# Design review: a minibinder against the thioesterase PaaI

## The starting design and how it sits

The starting design is a 63-residue minibinder that lays one helix and one strand against the acyl-coenzyme A thioesterase PaaI. All structures here are models, and every effect on binding is computed, not measured.

Target sequence: MTDATMQATDAVRTNRAMMERDRASASLGLVVERDDPGHAVVSMRVRDDMTNGFRITHGGFVFALADTAFAIACNEDDRVTVAAGADISFLKPTVSGQTLTATAVRRSRRGRSGIYDVTVVDEQGDAVAEFRGRSRTTSQTF

Starting binder: QRRTVPELIELAIQIARRAAGDVLAPVRLHVEPVRRRGRRALRLEVVVETRREERAFLFFIFL

Predicted complex (target, then binder):
Amino acid sequence: MTDATMQATDAVRTNRAMMERDRASASLGLVVERDDPGHAVVSMRVRDDMTNGFRITHGGFVFALADTAFAIACNEDDRVTVAAGADISFLKPTVSGQTLTATAVRRSRRGRSGIYDVTVVDEQGDAVAEFRGRSRTTSQTF
Amino acid sequence: QRRTVPELIELAIQIARRAAGDVLAPVRLHVEPVRRRGRRALRLEVVVETRREERAFLFFIFL
Repeated sequence: MTDATMQATDAVRTNRAMMERDRASASLGLVVERDDPGHAVVSMRVRDDMTNGFRITHGGFVFALADTAFAIACNEDDRVTVAAGADISFLKPTVSGQTLTATAVRRSRRGRSGIYDVTVVDEQGDAVAEFRGRSRTTSQTF
Repeated sequence: QRRTVPELIELAIQIARRAAGDVLAPVRLHVEPVRRRGRRALRLEVVVETRREERAFLFFIFL
């Protein structure tokens, strides 16, 4: 029987978090530009396979970009913080070849609840989407 | 090959736009984690803003 408590628990938590983050980044091509408590910046180049039949970026990928920035920003300490809900408004269509940048900032954090706003912009700085995430900090730690 | 959560969200948006009769309409999306039929899921409310009205469509994505 393996002593999983000391070695496996620490290694599994670290490796799993890194693997999940790396896999999500690799899958969507996300680049984390900033990762500070309550402030995250993430970019994504729109690929051809991310566009719909109107040659416009699928909203689901714009949502995923914003949601990733939110997830990074709201995990401010060793406690696990999860999404309690989110809203997004899609403001401007984008196309393949553009790089989109999501900036997530904390608006409030009280008790176990937080609110974070994410603005997604194109290369001209025009707003592509506005996202608000509601977070809940759990009793679990990483 | 199974669709990812972002792909399912896009499918929901496309279905809602077509049902509202405006495939280019502005959309708001509300997402909430819920439990549905004992399973973890995302509740998606897709609000399509046509020129005449605002229409809401409800979807569930099982995780």

Target residues are labelled as such throughout, and all others belong to the binder. On the helix, Pro6 rests against target Gly60, Phe61 and Ala64, while Ile9 and Ile13 extend the contact to target Phe63 and Phe90. Glu10 hydrogen-bonds to target His58 and the backbone of target Gly59.

On the first strand, Val27, Leu29 and Val31 form backbone hydrogen bonds with target Phe90, Ile88 and Ala86, respectively, and His30 hydrogen-bonds to target Asp87. Each round makes two replacements in the parent sequence, the best design so far, and is judged against it.

## The contact helix and the paired strand

Round 1 makes Ala19Arg in the helix and Arg37Gln in a loop, where neither original residue keeps contact with the target. If these replacements are made, binding is likely to be comparable. The binder shifts, but neither new side chain finds a steady partner, and the parent sequence stays.

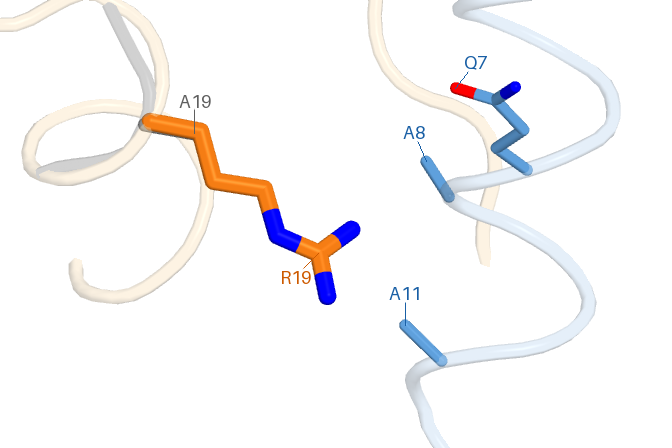
Ala19Arg with target Gln7, Ala8 and Ala11, the old binder overlaid on the new pose; the old side chain is gray, the new one orange and target residues blue. The close-ups each come from a single predicted structure, whose polar contacts are dashed; the text counts only contacts that most of the models share.

Round 2 combines Pro6Glu, at the contact with target Gly60, Phe61 and Ala64, with Pro33Lys, where the strand meets target Ala84. The pair compromises predicted affinity and is dropped. The variant cannot be placed reliably. Both replacements bring charge to largely nonpolar contacts, so either could be responsible.

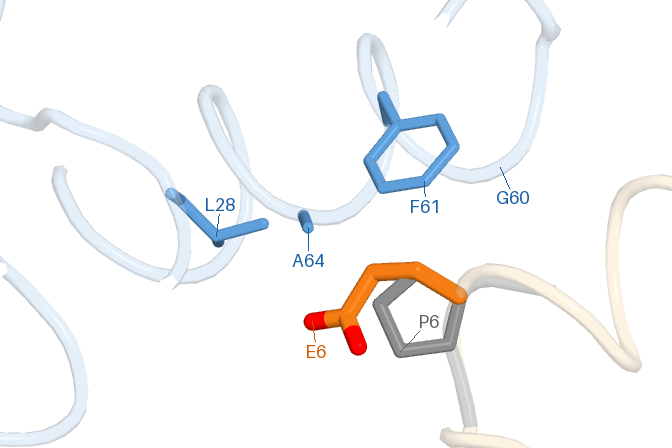
Pro6Glu overlaid on the earlier pose, with target Leu28, Gly60, Phe61 and Ala64.

Round 3 makes Leu29Glu and His30Gln. Leu29 lies against target Phe63 and Ile88, and His30 bonds to target Asp87. For this variant, the interface is predicted to bind far worse, and the parent sequence stands. No dependable pose emerges. Burying a carboxylate among hydrophobic side chains is probably costly, although losing the histidine may also matter.

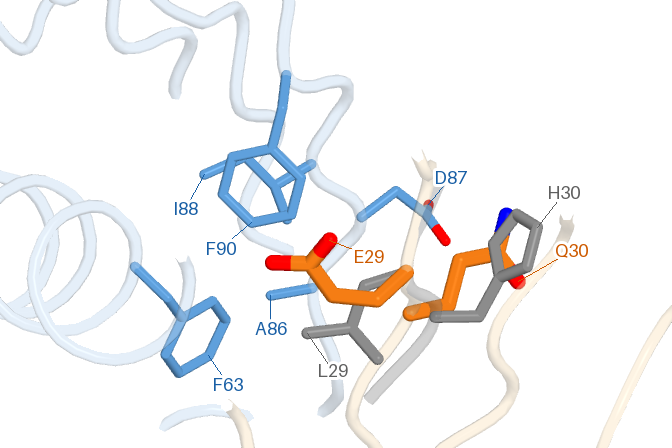
Leu29Glu and His30Gln overlaid on the earlier pose, with target Phe63, Asp87, Ile88 and Phe90.

Round 4 pairs Pro6Ile with Phe60Asn. Pro6 touches target Gly60, Phe61 and Ala64, while Phe60, on the third strand, has no steady contact. The replacements enhance predicted affinity, and both enter the parent sequence. Ile6 keeps the proline's contacts and also reaches target Leu28. The larger hydrophobic side chain plausibly fills this patch better, though a contribution from Asn60 cannot be excluded.

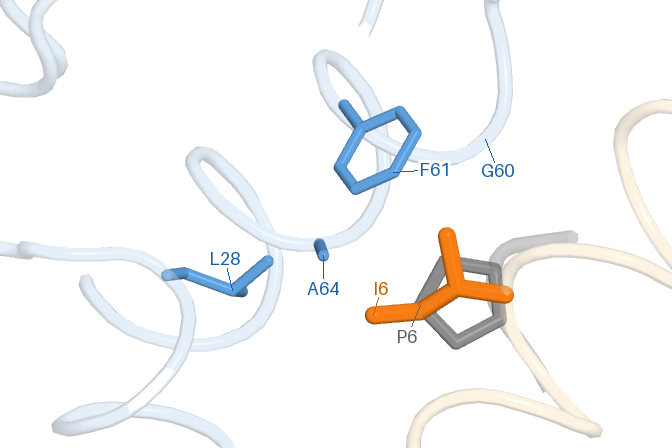
Pro6Ile with target Leu28, Gly60, Phe61 and Ala64.

Round 5 makes Arg28Met and Val31Ile. Arg28 grazes target Ile88 and Ser89, while Val31 touches target Phe63 and pairs with target Ala86. With these replacements, binding is likely to be poorer, so neither is kept. Met28 rests on target Ser89 and Ile31 retains the valine's interactions, which leaves the loss unexplained by the contacts.

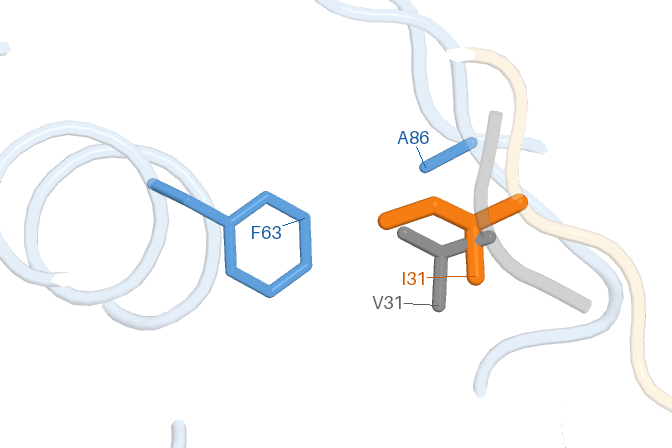
Val31Ile with target Phe63 and Ala86.

Round 6 tries Ile6Val and Leu24Asn. Ile6 covers target Leu28, Gly60, Phe61 and Ala64, and the loop residue Leu24 brushes target Ile56. The pair severely compromises predicted affinity and is set aside. The binder's position becomes uncertain. Both replacements remove hydrophobic surface, which may explain the result, but their effects cannot be separated.

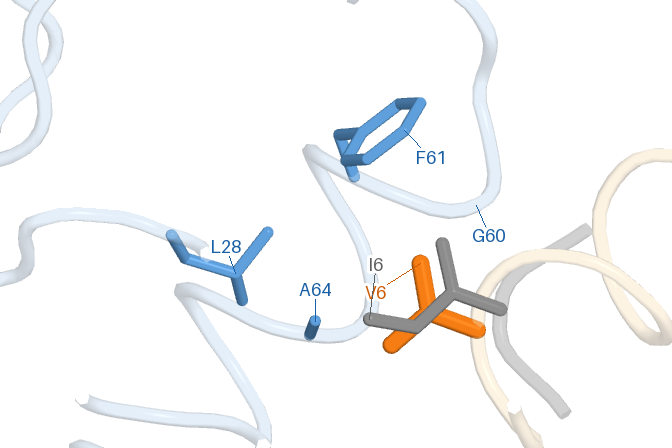
Ile6Val with target Leu28, Gly60, Phe61 and Ala64.

Round 7 makes Glu10Asp and Leu58Arg. Glu10 lies against target His58 and bonds to the backbone of target Gly59, while Leu58, on the third strand, has no lasting contact. For this variant, the interface is predicted to bind better, and both replacements are carried forward.

Asp10 keeps those interactions and adds a hydrogen bond to the backbone of target Gly60. These target glycines begin a helix, where exposed backbone amides suit a carboxylate, and the shorter acid may lose less freedom on engaging them. Arg58 finds no steady partner but could contribute indirectly.

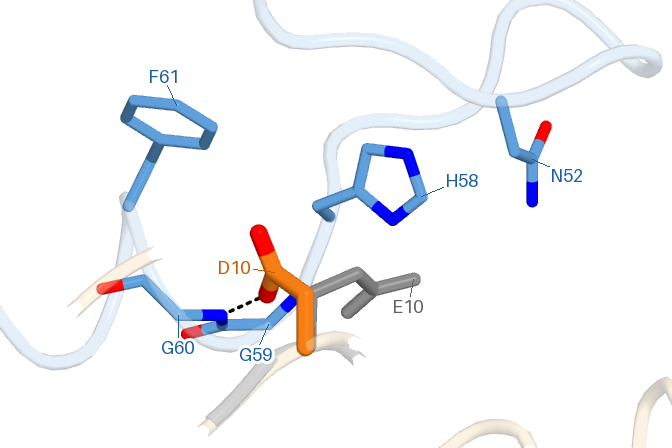
Glu10Asp with target Asn52, His58, Gly59, Gly60 and Phe61.

Round 8 combines Ile13Val and Glu32Phe. Ile13 meets target Gly59 and Phe90, and Glu32 only skims target Ala84 and Gly85. The replacements sharply reduce predicted affinity and are discarded. The model gives no trustworthy placement. A shorter side chain might loosen the helix contact, or the aromatic ring might fit poorly beside the target strand.

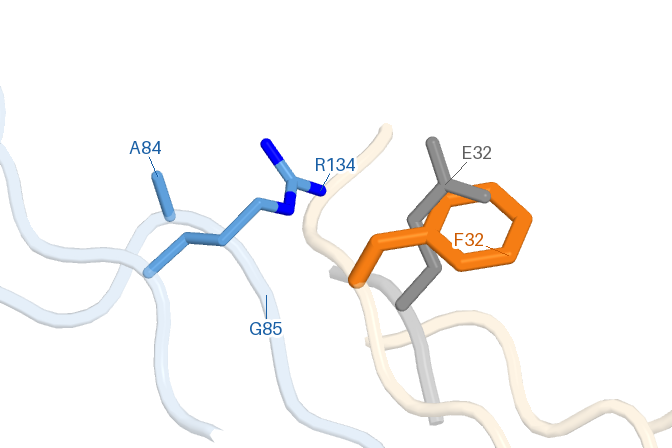
Glu32Phe with target Ala84, Gly85 and Arg134.

## The front of the helix and the flanking loops

Round 9 makes Arg3Pro and Glu49Arg. Arg3 touches target Phe61 and forms a salt bridge with target Asp49, but also sits near the positive charge of target Arg47. Glu49, on the second strand, has no regular partner. If both replacements are made, binding is likely to be better, and the variant becomes the parent sequence.

The binder shifts, neither new residue holds a contact, and Arg2 loses its salt bridge to target Asp67. Relief of charge repulsion or a stiffer lead-in to the helix may help, but the contacts alone do not explain the gain.

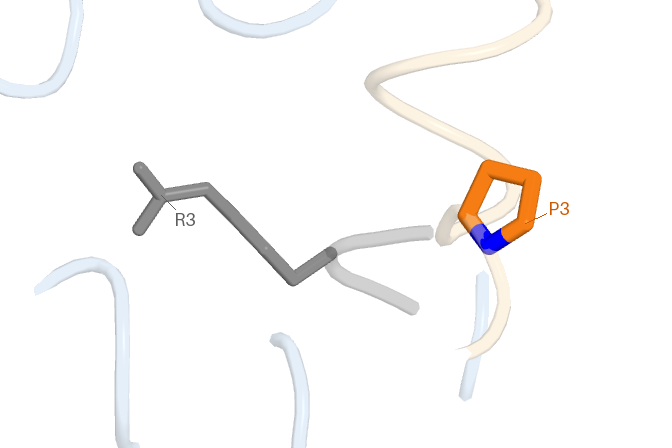
Arg3Pro, with the old binder overlaid on the new pose and no target residue near enough to draw.

Round 10 pairs Ile6Leu with Asp10Ala. Ile6 now touches target Met19, Leu28, Gly60, Phe61 and Ala64, and Asp10 hydrogen-bonds to target His58 and Gly59. The pair greatly compromises computed affinity and is not kept.

In the shifted pose, Leu6 reaches only target Ala64, Ala10 touches target His58 without hydrogen bonding, and Arg28 leaves target Ser89. Alanine cannot supply the acid's bonds and leucine branches differently from isoleucine, so two anchors probably weaken together.

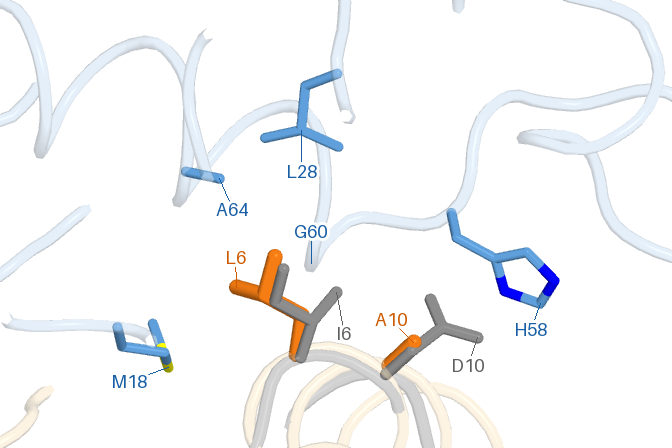
Ile6Leu and Asp10Ala with target Met18, Leu28, His58, Gly60 and Ala64, the old binder overlaid on the new pose.

Round 11 makes Ala19Arg in the helix and Ala25Ser in the following loop. Neither alanine has a steady target contact. For this variant, the interface is expected to bind better, and both replacements join the parent sequence.

Neither new residue engages the target directly. Elsewhere, Thr4 gains target Ala24, and Val5 and Ile9 gain target Met19, while Ile6 leaves target Leu28 and Ala64 and Ile13 leaves target Gly59. The benefit may come from this altered seating of the helix. Ala19Arg also appears in the neutral first round, but with a different partner and parent sequence, so Ser25 cannot take sole credit.

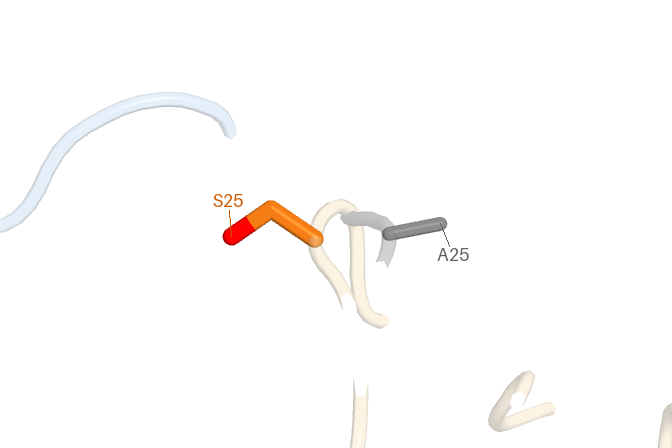
Ala25Ser, with no target residue near enough to draw.

Round 12 restores two starting residues through Ile6Pro and Asp10Glu. Ile6 contacts target Met19, Ala24, Gly60 and Phe61, and its backbone bonds to target Asp22. Asp10 bonds to target His58 and the backbones of target Gly59 and Gly60. The replacements reduce predicted affinity, and the parent sequence stays.

Glu10 makes all of the aspartate's bonds, but Pro6 touches only target Ala64. Val5 and Ile9 lose target Met19, and Val5 loses target Asp22, although Ile13 gains target Gly59 and Pro26 gains target Phe90. Proline is the likelier cause, since it is smaller and has no backbone amide hydrogen to donate.

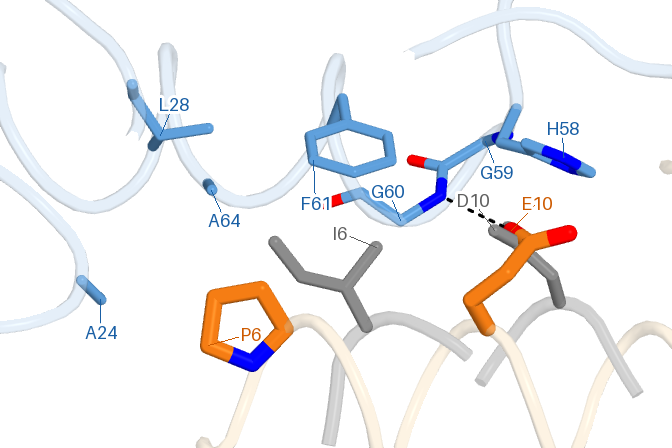
Ile6Pro and Asp10Glu with target Ala24, His58, Gly59, Gly60, Phe61 and Ala64.

Round 13 combines Ile6Pro with Arg58Ile, changing the same helix anchor and a third-strand residue with no steady contact. With these replacements, binding is likely to be far poorer, and neither is retained. Pro6 meets target Gly60, Phe61 and Ala64, and Pro26 gains target Phe90, but Thr4 and Val5 lose their hold on target Ala24, Met19 and Asp22. Loosening the front of the helix probably contributes. Ile58 has no regular partner, so contacts do not reveal its share.

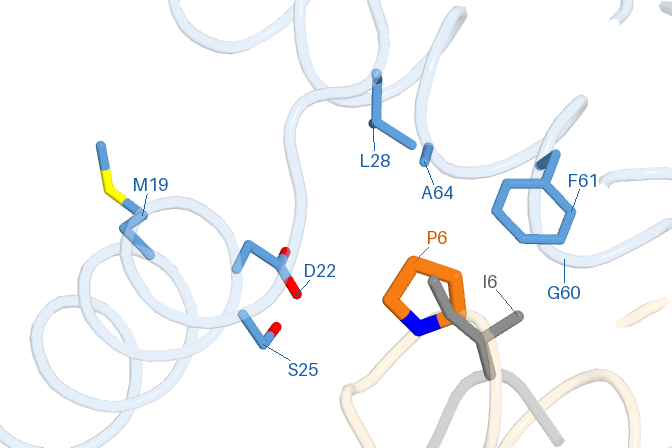
Ile6Pro with target Met19, Asp22, Gly60, Phe61 and Ala64.

Round 14 makes Ile6Pro and Asp10Gln, at the contacts centred on target Phe61 and His58, respectively. The pair severely compromises predicted affinity and is dropped. The binder shifts, Pro6 touches only target Ala64, and Thr4 and Val5 again lose contacts, yet Gln10 keeps the aspartate's hydrogen bonds. This variant differs from that of round 12 only in having glutamine for glutamate, so its larger loss suggests that negative charge matters at position 10 beyond hydrogen bonding alone.

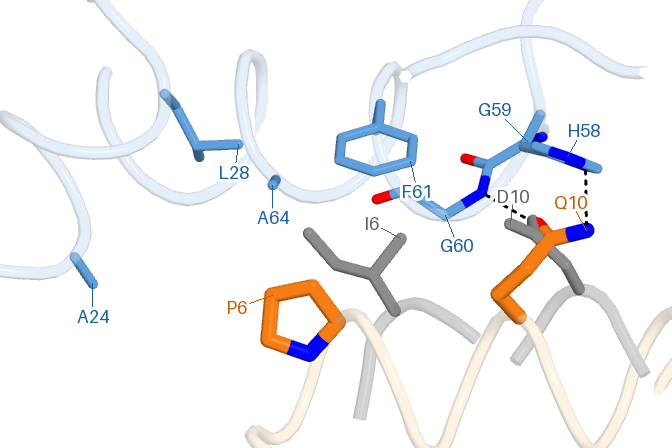
Ile6Pro and Asp10Gln with target Ala24, His58, Gly59, Gly60, Phe61 and Ala64.

Round 15 pairs Ile6Ser with Arg40Tyr. Ile6 spans target Met19, Ala24, Gly60 and Phe61, and Arg40, on the second strand, forms a salt bridge with target Glu20. For this variant, the interface is predicted to bind far worse, leaving the parent sequence unchanged. Ser6 touches only target Gly60 and bonds to its backbone, Tyr40 has no steady partner, and Thr4 and Val5 lose contacts. The new hydrogen bond apparently cannot offset the lost hydrophobic contact and salt bridge.

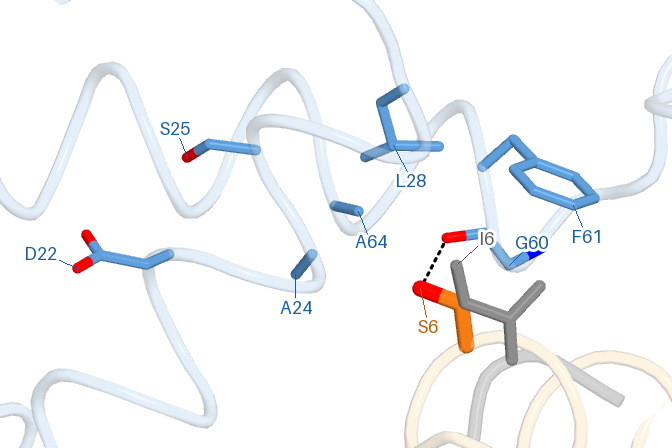
Ile6Ser with target Asp22, Ala24, Gly60, Phe61 and Ala64.

## Side chains along the strands

Round 16 makes Arg28Gln and Leu42Ile. Arg28 rests on target Ser89, and Leu42, on the second strand, just reaches target Met18. The replacements greatly reduce predicted affinity and are not kept.

Gln28 still touches target Ser89, while Ile42 has no lasting contact. Ile6 regains target Leu28 and Ala64 as Thr4 and Val5 lose target Ala24, Met19 and Asp22. The local changes seem too small for the result, which may instead reflect how the strands support the helix.

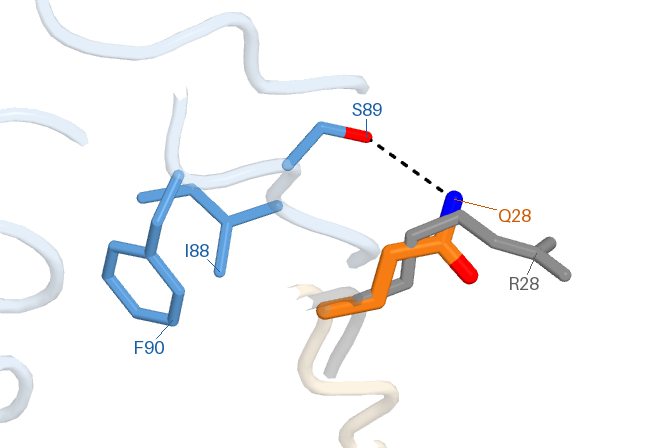
Arg28Gln with target Ile88, Ser89 and Phe90.

Round 17 combines Leu29Val and Leu42Trp. Leu29 lies against target Ile88 and Phe90, and Leu42 brushes target Met18. If these replacements are made, binding is likely to be far poorer, so the parent sequence stands.

Val29 keeps its backbone bond and contact with target Ile88 but no longer reaches target Phe90, and Trp42 finds no steady partner. The binder shifts, and Thr4 and Val5 lose contacts again. Valine may be too short here, and the bulky tryptophan may disturb the binder's own packing.

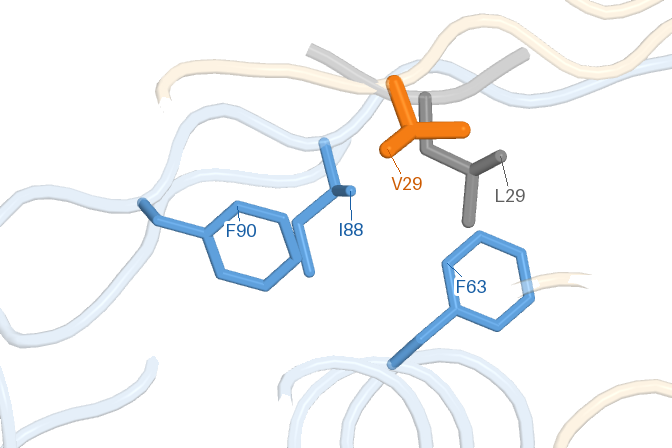
Leu29Val with target Phe63, Ile88 and Phe90.

## The interface as a whole

The best design is the one from round 11. It carries Arg3Pro, Pro6Ile, Glu10Asp, Ala19Arg, Ala25Ser, Glu49Arg, Leu58Arg and Phe60Asn. Its interface is modelled with confidence, and it is predicted to bind far better than the starting design.

Final binder: QRPTVIELIDLAIQIARRRAGDVLSPVRLHVEPVRRRGRRALRLEVVVRTRREERAFRFNIFL

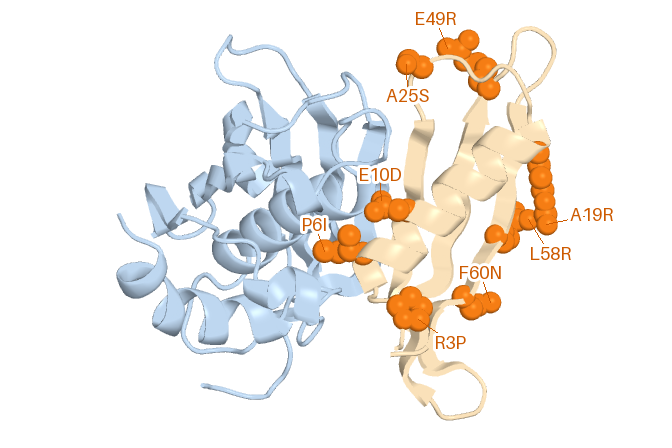
The whole final complex, with the target pale blue, the binder pale orange and side chains that differ from the start as orange spheres.

The predictions favor a helix with a hydrophobic anchor and an acidic one. Position 6 does best with isoleucine, set against target Met19, Ala24, Gly60 and Phe61, with its backbone bonded to target Asp22. Position 10 favors a carboxylate, aspartate in the best design, facing target His58, Gly59 and Gly60. Thr4, Val5, Ile9 and Ile13 extend this face, and the contacts at its front often disappear in variants predicted to bind worse.

Along the strand, the predictions favor backbone pairing through the hydrophobic Val27, Leu29 and Val31, with Arg28 against target Ser89, His30 bonded to target Asp87 and Pro33 against target Met18 and Ala84. Arg40 adds a salt bridge to target Glu20, and Leu42 is best left as it is.

The models argue against small or polar residues at position 6, a neutral residue at position 10, shorter side chains at positions 13 and 29, and charge at the nonpolar contacts. Because every round changes two residues, these preferences are better supported as a set than individually.